Mutating a minibinder against a DUF3788 family protein

A tryptophan, set on a strand near a second tryptophan, marks the binding site on this target, a DUF3788 family protein from an Oscillospiraceae bacterium. The binder has 91 residues and three helices. All structures and binding effects here come from prediction, and none from laboratory measurement.

Target: MKEQVNILLSKEALFMWNKLTDAIDSLYDVDRIWNKGFGAWKIEYKYRRGGKTLCTFYAKENAANLLITYGKAEREKFEKIKGSVSKQLQDIYDRTETLHDGKWLWIPLDNETSVEDVIEMLKIKRRPNRKVS

Starting binder: MSREELEEKLEELFEDFVDSLPRMASSFREEYIEVLLSNYVDDDDPSDEDVESFESSVDDPAFSRFLAKFVRELVAEYLDRLRELLEKAAQ

The two are predicted to dock like this:
């Protein structure tokens, strides 16, 4: 599956995919699950532990997205810090419809993606658990 | 392209849609349940058993209405791919 991502993505999308997955791997010891995607999204790569999904990467020809789902509690926490993240993430959050008190946030992976701010979004869902010793 | 090539590509497109829909539904149901559970508990490490117990209480008609929004998007994608295929066949 990883080799398929290397072939499928543009250089720009692949760079950001690797940068984000490296950052997440350095902070989180959770399951990393490869699946066949749906529609144009050929590949699904999910970070999940126990009963809670941290995030899901999707890859299609020349492009990738990161899905982060927030429930009500996560939305309330994020709204307190929304002014401190990139304009791109603020706009994505604001234009994403709230469905059953939740938001399905689709974040494109390109050169404008702020890795640090995406990591802050993930920390709202789940505290980092990788040992630092 | 030949009629036989077109028919083969149409069958492939249909089978791809039939494969995609249940995968999307299953993935979205999983996270739908997790989102609803987060409305009741602020737990960043729930067990699979807690989620499974909560899953039995989920209102299936409500999930179906939620899912319909994403099914419309998936159908639109496949209609665009069908349109492109027919345009190639007309050339």
């Amino acid at each position: 599956m990883k080799e398929q991502v290397n072939i499928l993505l543009s250089k720009e999308a692949l760079f950001m995919w690797n940068k984000l997955t490296d950052a997440i791997d350095s902070l989180y010891d959770v399951d990393r699950i490869w699946n066949k995607g749906f529609g144009a999204w050929k590949i699904e790569y999910k970070y999940r532990r126990g009963g809670k999904t941290l995030c899901t990467f999707y890859a299609k020809e020349n492009a990738a997205n990161l899905l982060i789902t927030y429930g009500k509690a996560e939305r309330e926490k994020f709204e307190k810090i929304k002014g401190s993240v990139s304009k791109q993430l603020q706009d994505i959050y604001d234009r994403t419809e709230t469905l059953h008190d939740g938001k399905w946030l689709w974040i494109p992976l390109d050169n404008e993606t702020s890795v640090e701010d995406v990591i802050e979004m993930l920390k709202i869902k789940r505290r980092p658990n990788r040992k630092v010793s | 392209m030949s009629r036989e090539e077109l028919e083969e590509k149409l069958e492939e497109l249909f089978e791809d849609f039939v494969d995609s829909l249940p995968r999307m539904a299953s993935s979205f149901r999983e996270e739908y349940i997790e989102v609803l559970l987060s409305n009741y508990v602020d737990d960043d490490d729930p067990s699979d058993e807690d989620v499974e117990s909560f899953e039995s209480s989920v209102d299936d008609p409500a999930f179906s209405r939620f899912l319909a929004k994403f099914v419309r998007e998936l159908v639109a994608e496949y209609l665009d791919r069908l349109r492109e295929l027919l345009e190639k066949a007309a050339q």

Each mutant changes one binder residue and is compared with the working design, the best so far, which is initially the starting binder.

Problem. S27, in binder helix 1, hydrogen-bonds to target E44. What does S27→A do?

Solution. It is predicted to be neutral and is not kept. Alanine only grazes target E44 and Y58. The serine's hydrogen bond seems to be worth little, perhaps because water can take its place.

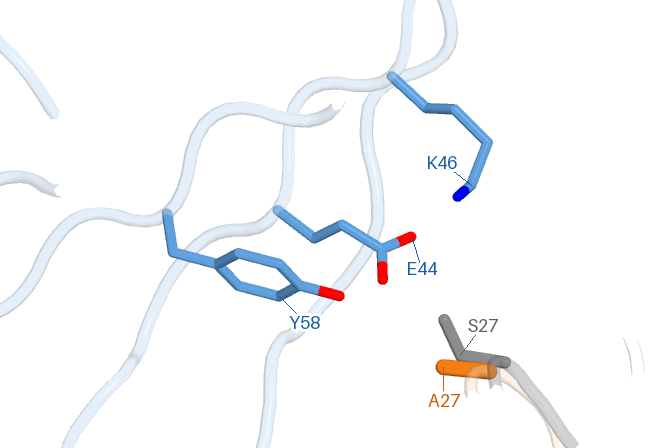
S27→A beside target E44, K46 and Y58, with the old side chain gray, the new one orange and target residues blue. These views use one predicted model apiece and draw its polar contacts as dashes; a bond that most other predictions lack is treated as absent in the text.

Problem. A62, in helix 3, just brushes target H100. How does A62→K fare?

Solution. The mutant ranks about level, so the working design stands. Lysine makes the same faint contact, and its length and charge find no evident use.

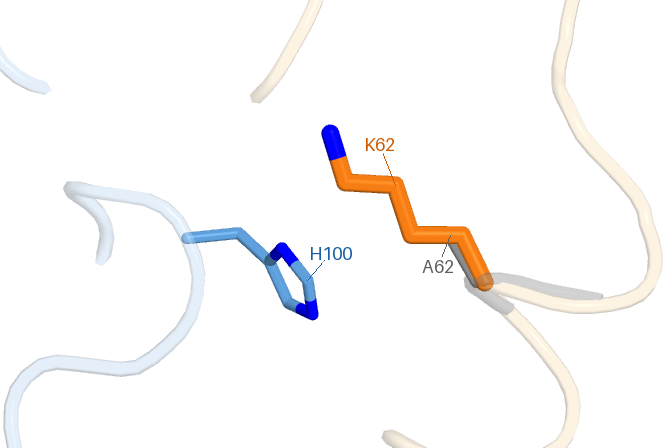
A62→K beside target H100.

Problem. E31, in helix 1, lies against the target's strand residues T53 and T69 and hydrogen-bonds to T69. What follows from E31→D?

Solution. This mutant underperforms in silico and is dropped. Aspartate touches target T69 and W104 but loses the hydrogen bond and the T53 contact. Being one carbon shorter, it probably holds its charge against the sheet without reaching a partner.

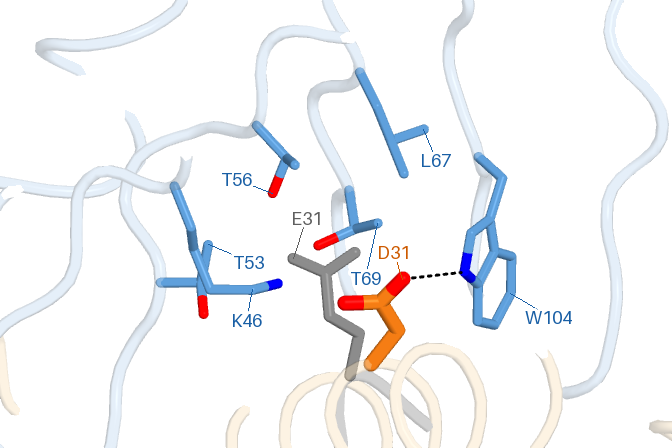
E31→D among target K46, T53, T56, L67, T69 and W104.

Problem. D16, in helix 1, has only a glancing contact with target G39. What is the effect of D16→M?

Solution. It is predicted to be deleterious and is discarded. Methionine is just as peripheral, while binder Y32 and Y78 lose contact with target W104 and G39, respectively. The local contacts do not explain the result.

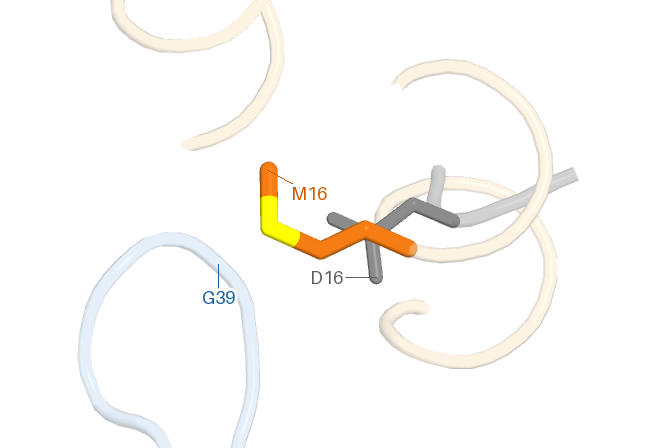
D16→M near target G39.

Problem. Binder E31 again, with its contacts to target T53 and T69: how does E31→Q compare?

Solution. The mutation is predicted to be advantageous, and Q31 enters the working design. Glutamine hydrogen-bonds to target T56 as well as T69, and rests against T53 and W104. It keeps glutamate's reach, has no charge to bury, and can both donate and accept hydrogen bonds, which plausibly suits these threonines better than either acid. Elsewhere, binder F28 takes over from Y32 and V35 against target W104, and binder S38 gains a hydrogen bond to target E74.

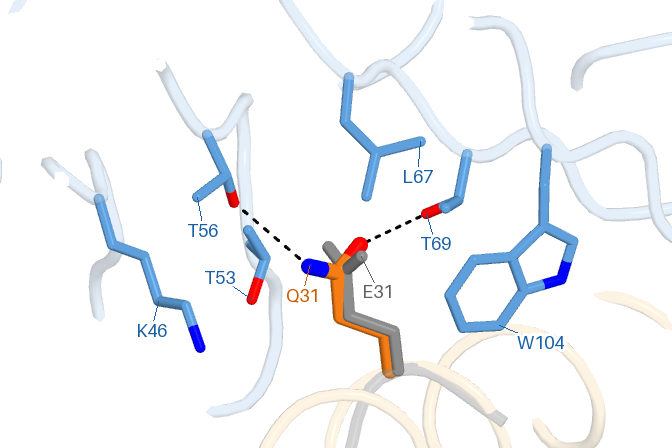
E31→Q among target K46, T53, T56, L67, T69 and W104.

Problem. In the current model, binder D48 in helix 2 contacts only target G50. What does D48→E do?

Solution. It outperforms the working design in silico and is carried forward alongside Q31. Glutamate keeps the G50 contact and forms a salt bridge with target R48. Aspartate made that bridge in the starting model but no longer does, so the extra carbon probably makes the arginine easier to reach.

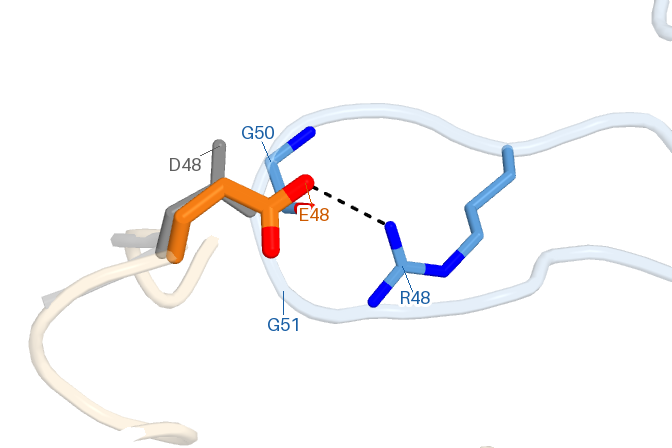
D48→E beside target R48, G50 and G51.

Problem. Binder A62 still only skims target H100. How does A62→K fare with Q31 and E48 present?

Solution. Again it is predicted to be neutral, and alanine stays. Lysine now lies against the histidine, a reminder that an added contact need not improve a design.

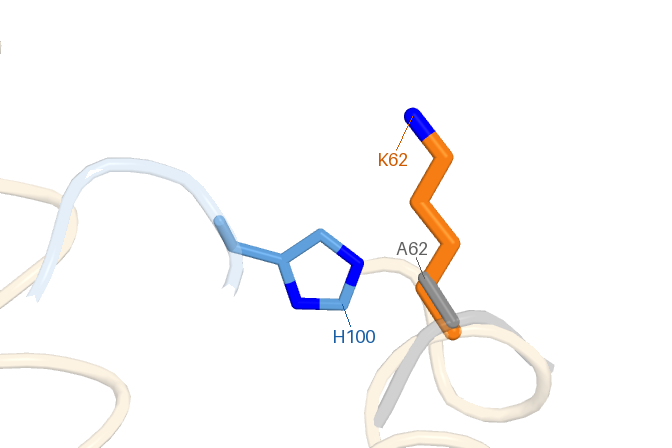
A62→K next to target H100.

Problem. F28, in helix 1, sits against target F38, W104 and W106. What comes of F28→M?

Solution. The mutant ranks lower and is set aside. Methionine keeps only the F38 contact, and nearby binder Q31 loses its hydrogen bonds to target T56 and T69, gaining one to Y58. A flat, rigid ring likely fills this aromatic cluster better than a flexible chain, and may help position the glutamine.

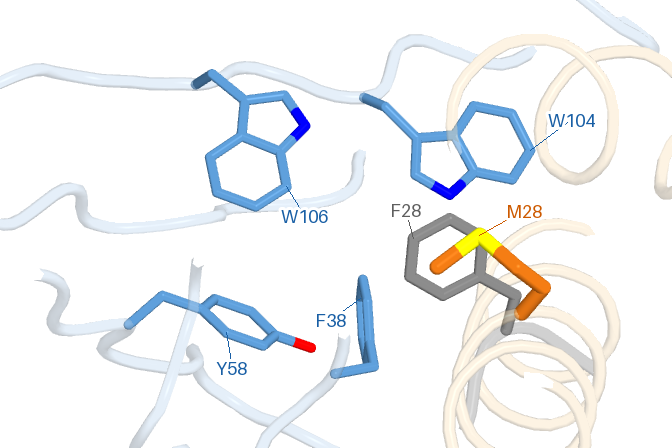
F28→M among target F38, Y58, W104 and W106.

Problem. P46, in the binder loop after helix 1, touches target G51 and K52 and shares a backbone hydrogen bond with G51. What about P46→V?

Solution. The change is predicted to be tolerated, with no gain to justify keeping it. Valine gives up K52 but preserves the G51 contact and hydrogen bond. A main-chain bond can survive a side-chain swap, which may be why little changes.

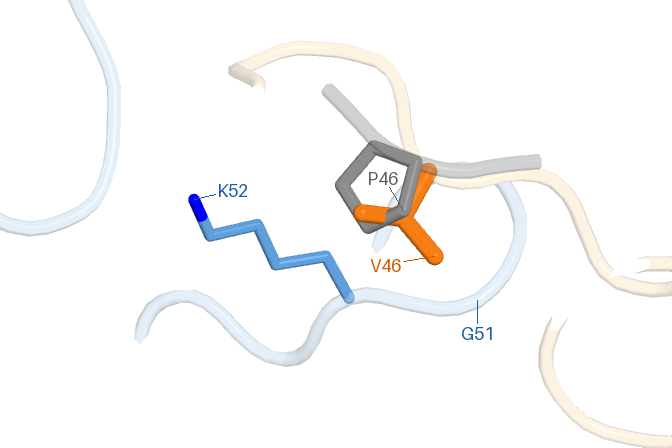
P46→V beside target G51 and K52.

Problem. F66, in helix 3, contacts target L99, H100 and W104. How does F66→V compare?

Solution. It underperforms in silico, so phenylalanine remains. Valine still meets L99 and W104 but not H100, and the hydrogen bond from binder Q31 to target T56 disappears. The smaller side chain probably covers this patch too thinly, even though binder Y32 and V35 pick up contacts.

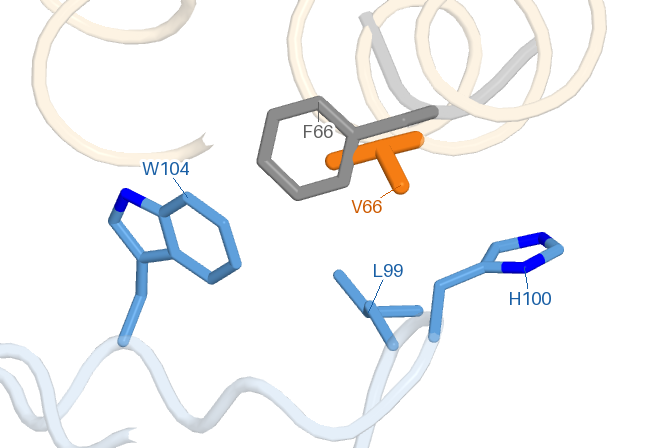
F66→V among target L99, H100 and W104.

Problem. One helical turn along, binder F70 leans on target L99. What does F70→V do?

Solution. This mutation is predicted to be damaging and is not adopted. Valine has no consistent contact with the target. It is hydrophobic, but apparently too short to reach the leucine.

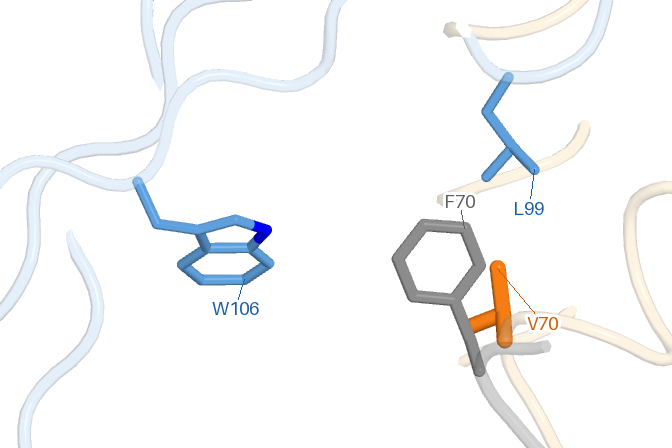
F70→V near target L99 and W106.

Problem. D45, in the binder loop, forms salt bridges with target R49 and R126. What is the effect of D45→W?

Solution. The mutant ranks far lower and is rejected. Tryptophan touches target V30, R49, K52 and R126 but makes neither salt bridge, and binder F28 and Q31 lose contact with target W104. Bulk seems a poor substitute for a small negative group in this positive patch.

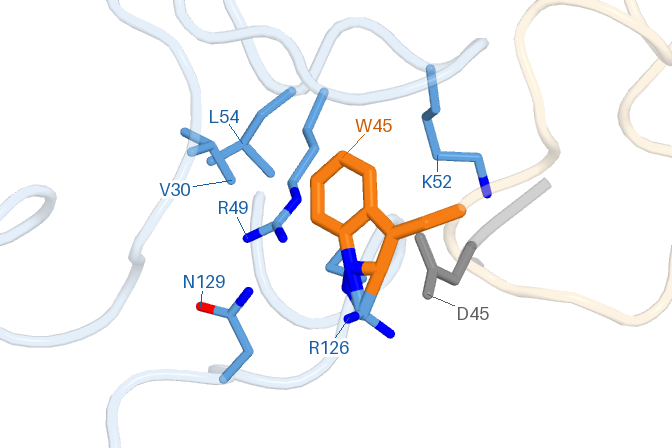
D45→W among target V30, R49, K52, L54, R126 and N129.

Problem. With binder D45 still bridging target R49 and R126, how does D45→P fare?

Solution. It is predicted to be strongly deleterious, and the working design is unchanged. Proline hardly reaches R126, and the same W104 contacts vanish. Loss of the charge is a likely cause, and proline's restricted backbone may also distort the loop.

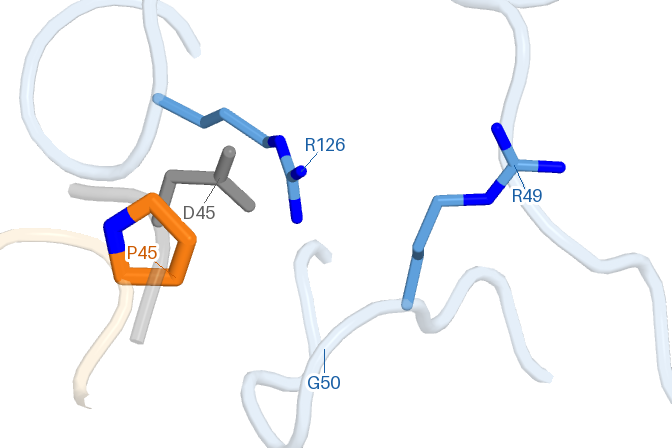
D45→P near target R49, G50 and R126.

Problem. At the same binder position, between the two target arginines, what does D45→E do?

Solution. It ranks lower, though by less than tryptophan or proline, and is not kept. Glutamate makes both salt bridges, yet binder S38, N39 and D42 lose contacts with target E74, K72 and A73, respectively. Together the three variants suggest that charge and length both count, with the longer acid perhaps nudging the loop out of place.

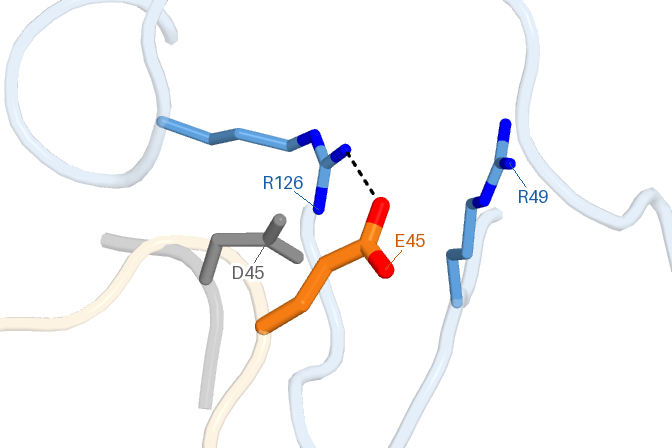
D45→E beside target R49 and R126.

Problem. D42, also in the binder loop, touches target A73 and forms a salt bridge with K77. What follows from D42→P?

Solution. The mutant underperforms badly in silico and is discarded. Proline loses both interactions and merely brushes target K52, while binder F28 parts from target W104 and W106. Removing the charge and constraining the loop may together shift how helix 1 sits.

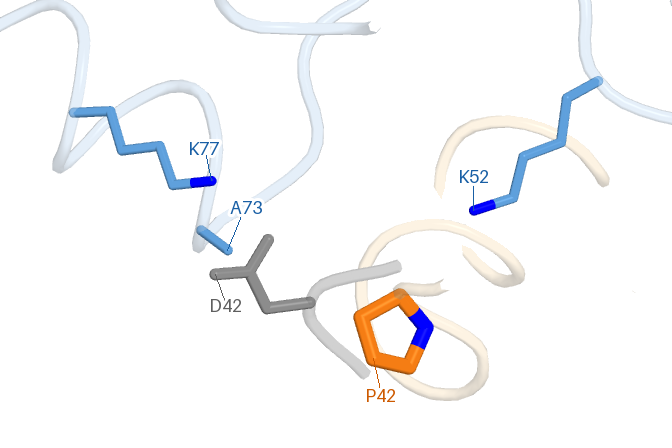
D42→P near target K52, A73 and K77.

Problem. D80, in helix 3, has no lasting contact with the target. How does D80→A compare?

Solution. It is predicted to be neutral and is left out. Alanine makes no contact either, as fits a position outside the interface. The salt bridge from binder D45 to target R49 drops out here, so that bridge alone seems unlikely to explain the sensitivity of position 45.

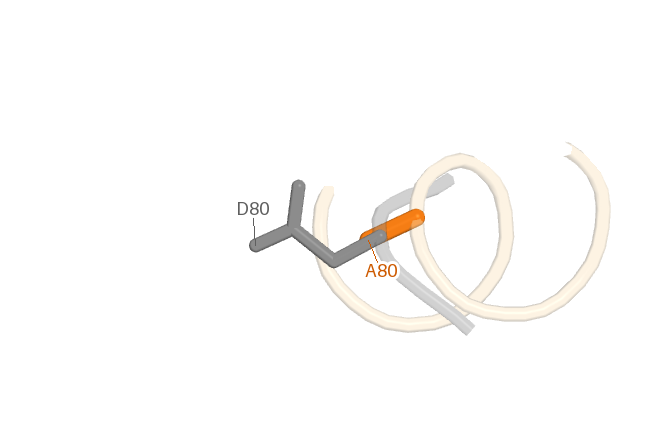
D80→A, with no target residue close enough to draw.

Problem. N39, in helix 1, hydrogen-bonds to the backbone of target K72 and H100 and touches K72 and D101. What about N39→R?

Solution. The two rank about equally, and asparagine is retained. Arginine keeps the H100 bond and adds a salt bridge with D101, but lets go of K72. The gain and loss appear to cancel.

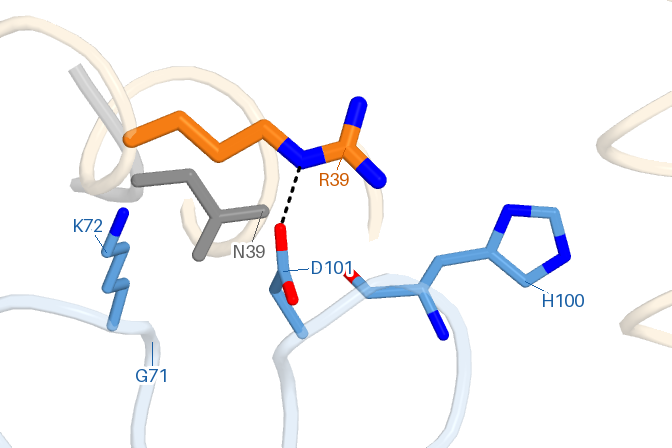
N39→R among target G71, K72, H100 and D101.

Problem. Binder D42 still pairs with target K77 and touches A73. What does D42→T do?

Solution. The mutation is predicted to be damaging and is not taken up. Threonine has no stable target contact, and binder D44 loses its hydrogen bond to the backbone of target R127. Both replacements for D42 remove the charge and rank lower, which points to the salt bridge. Threonine may cost less because it constrains the backbone less than proline.

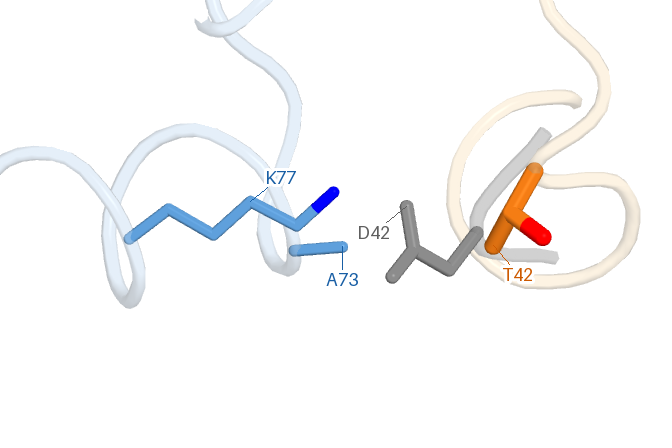
D42→T near target A73 and K77.

The best design overall carries E31→Q + D48→E. It ranks higher than the starting binder, and its interface is predicted with confidence.

Final binder: MSREELEEKLEELFEDFVDSLPRMASSFREQYIEVLLSNYVDDDDPSEEDVESFESSVDDPAFSRFLAKFVRELVAEYLDRLRELLEKAAQ

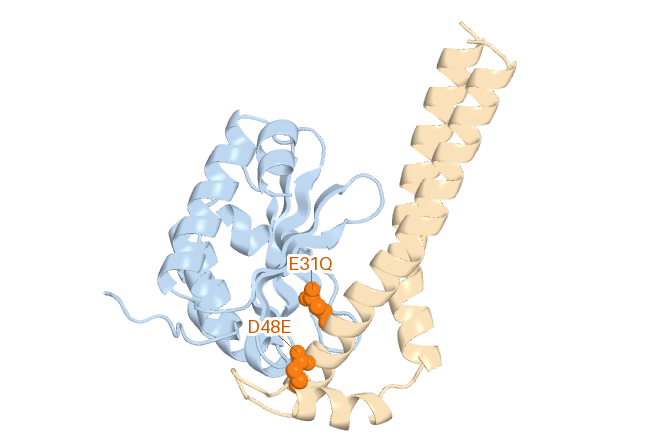
The final complex, with the target pale blue, the binder pale orange and the mutated side chains as orange spheres.

For this target, the predictions favor large aromatic side chains on the hydrophobic face: binder F28 against target F38, W104 and W106, with binder F66 and F70 around target L99. Beside them, binder position 31 does best with a neutral amide long enough to hydrogen-bond to target T56 and T69.

Around the target's basic residues, the predictions favor acids of a suitable length: aspartate at binder 42 for target K77, aspartate at 45 for target R49 and R126, and glutamate at 48 for target R48. Binder positions 27, 39, 46, 62 and 80 tolerate the substitutions tried. The changes predicted to be worth avoiding are trimming the aromatics, placing an acid at 31, putting methionine at 16, lengthening D45 and, above all, replacing the loop aspartates at 42 or 45 with proline, or the one at 45 with tryptophan.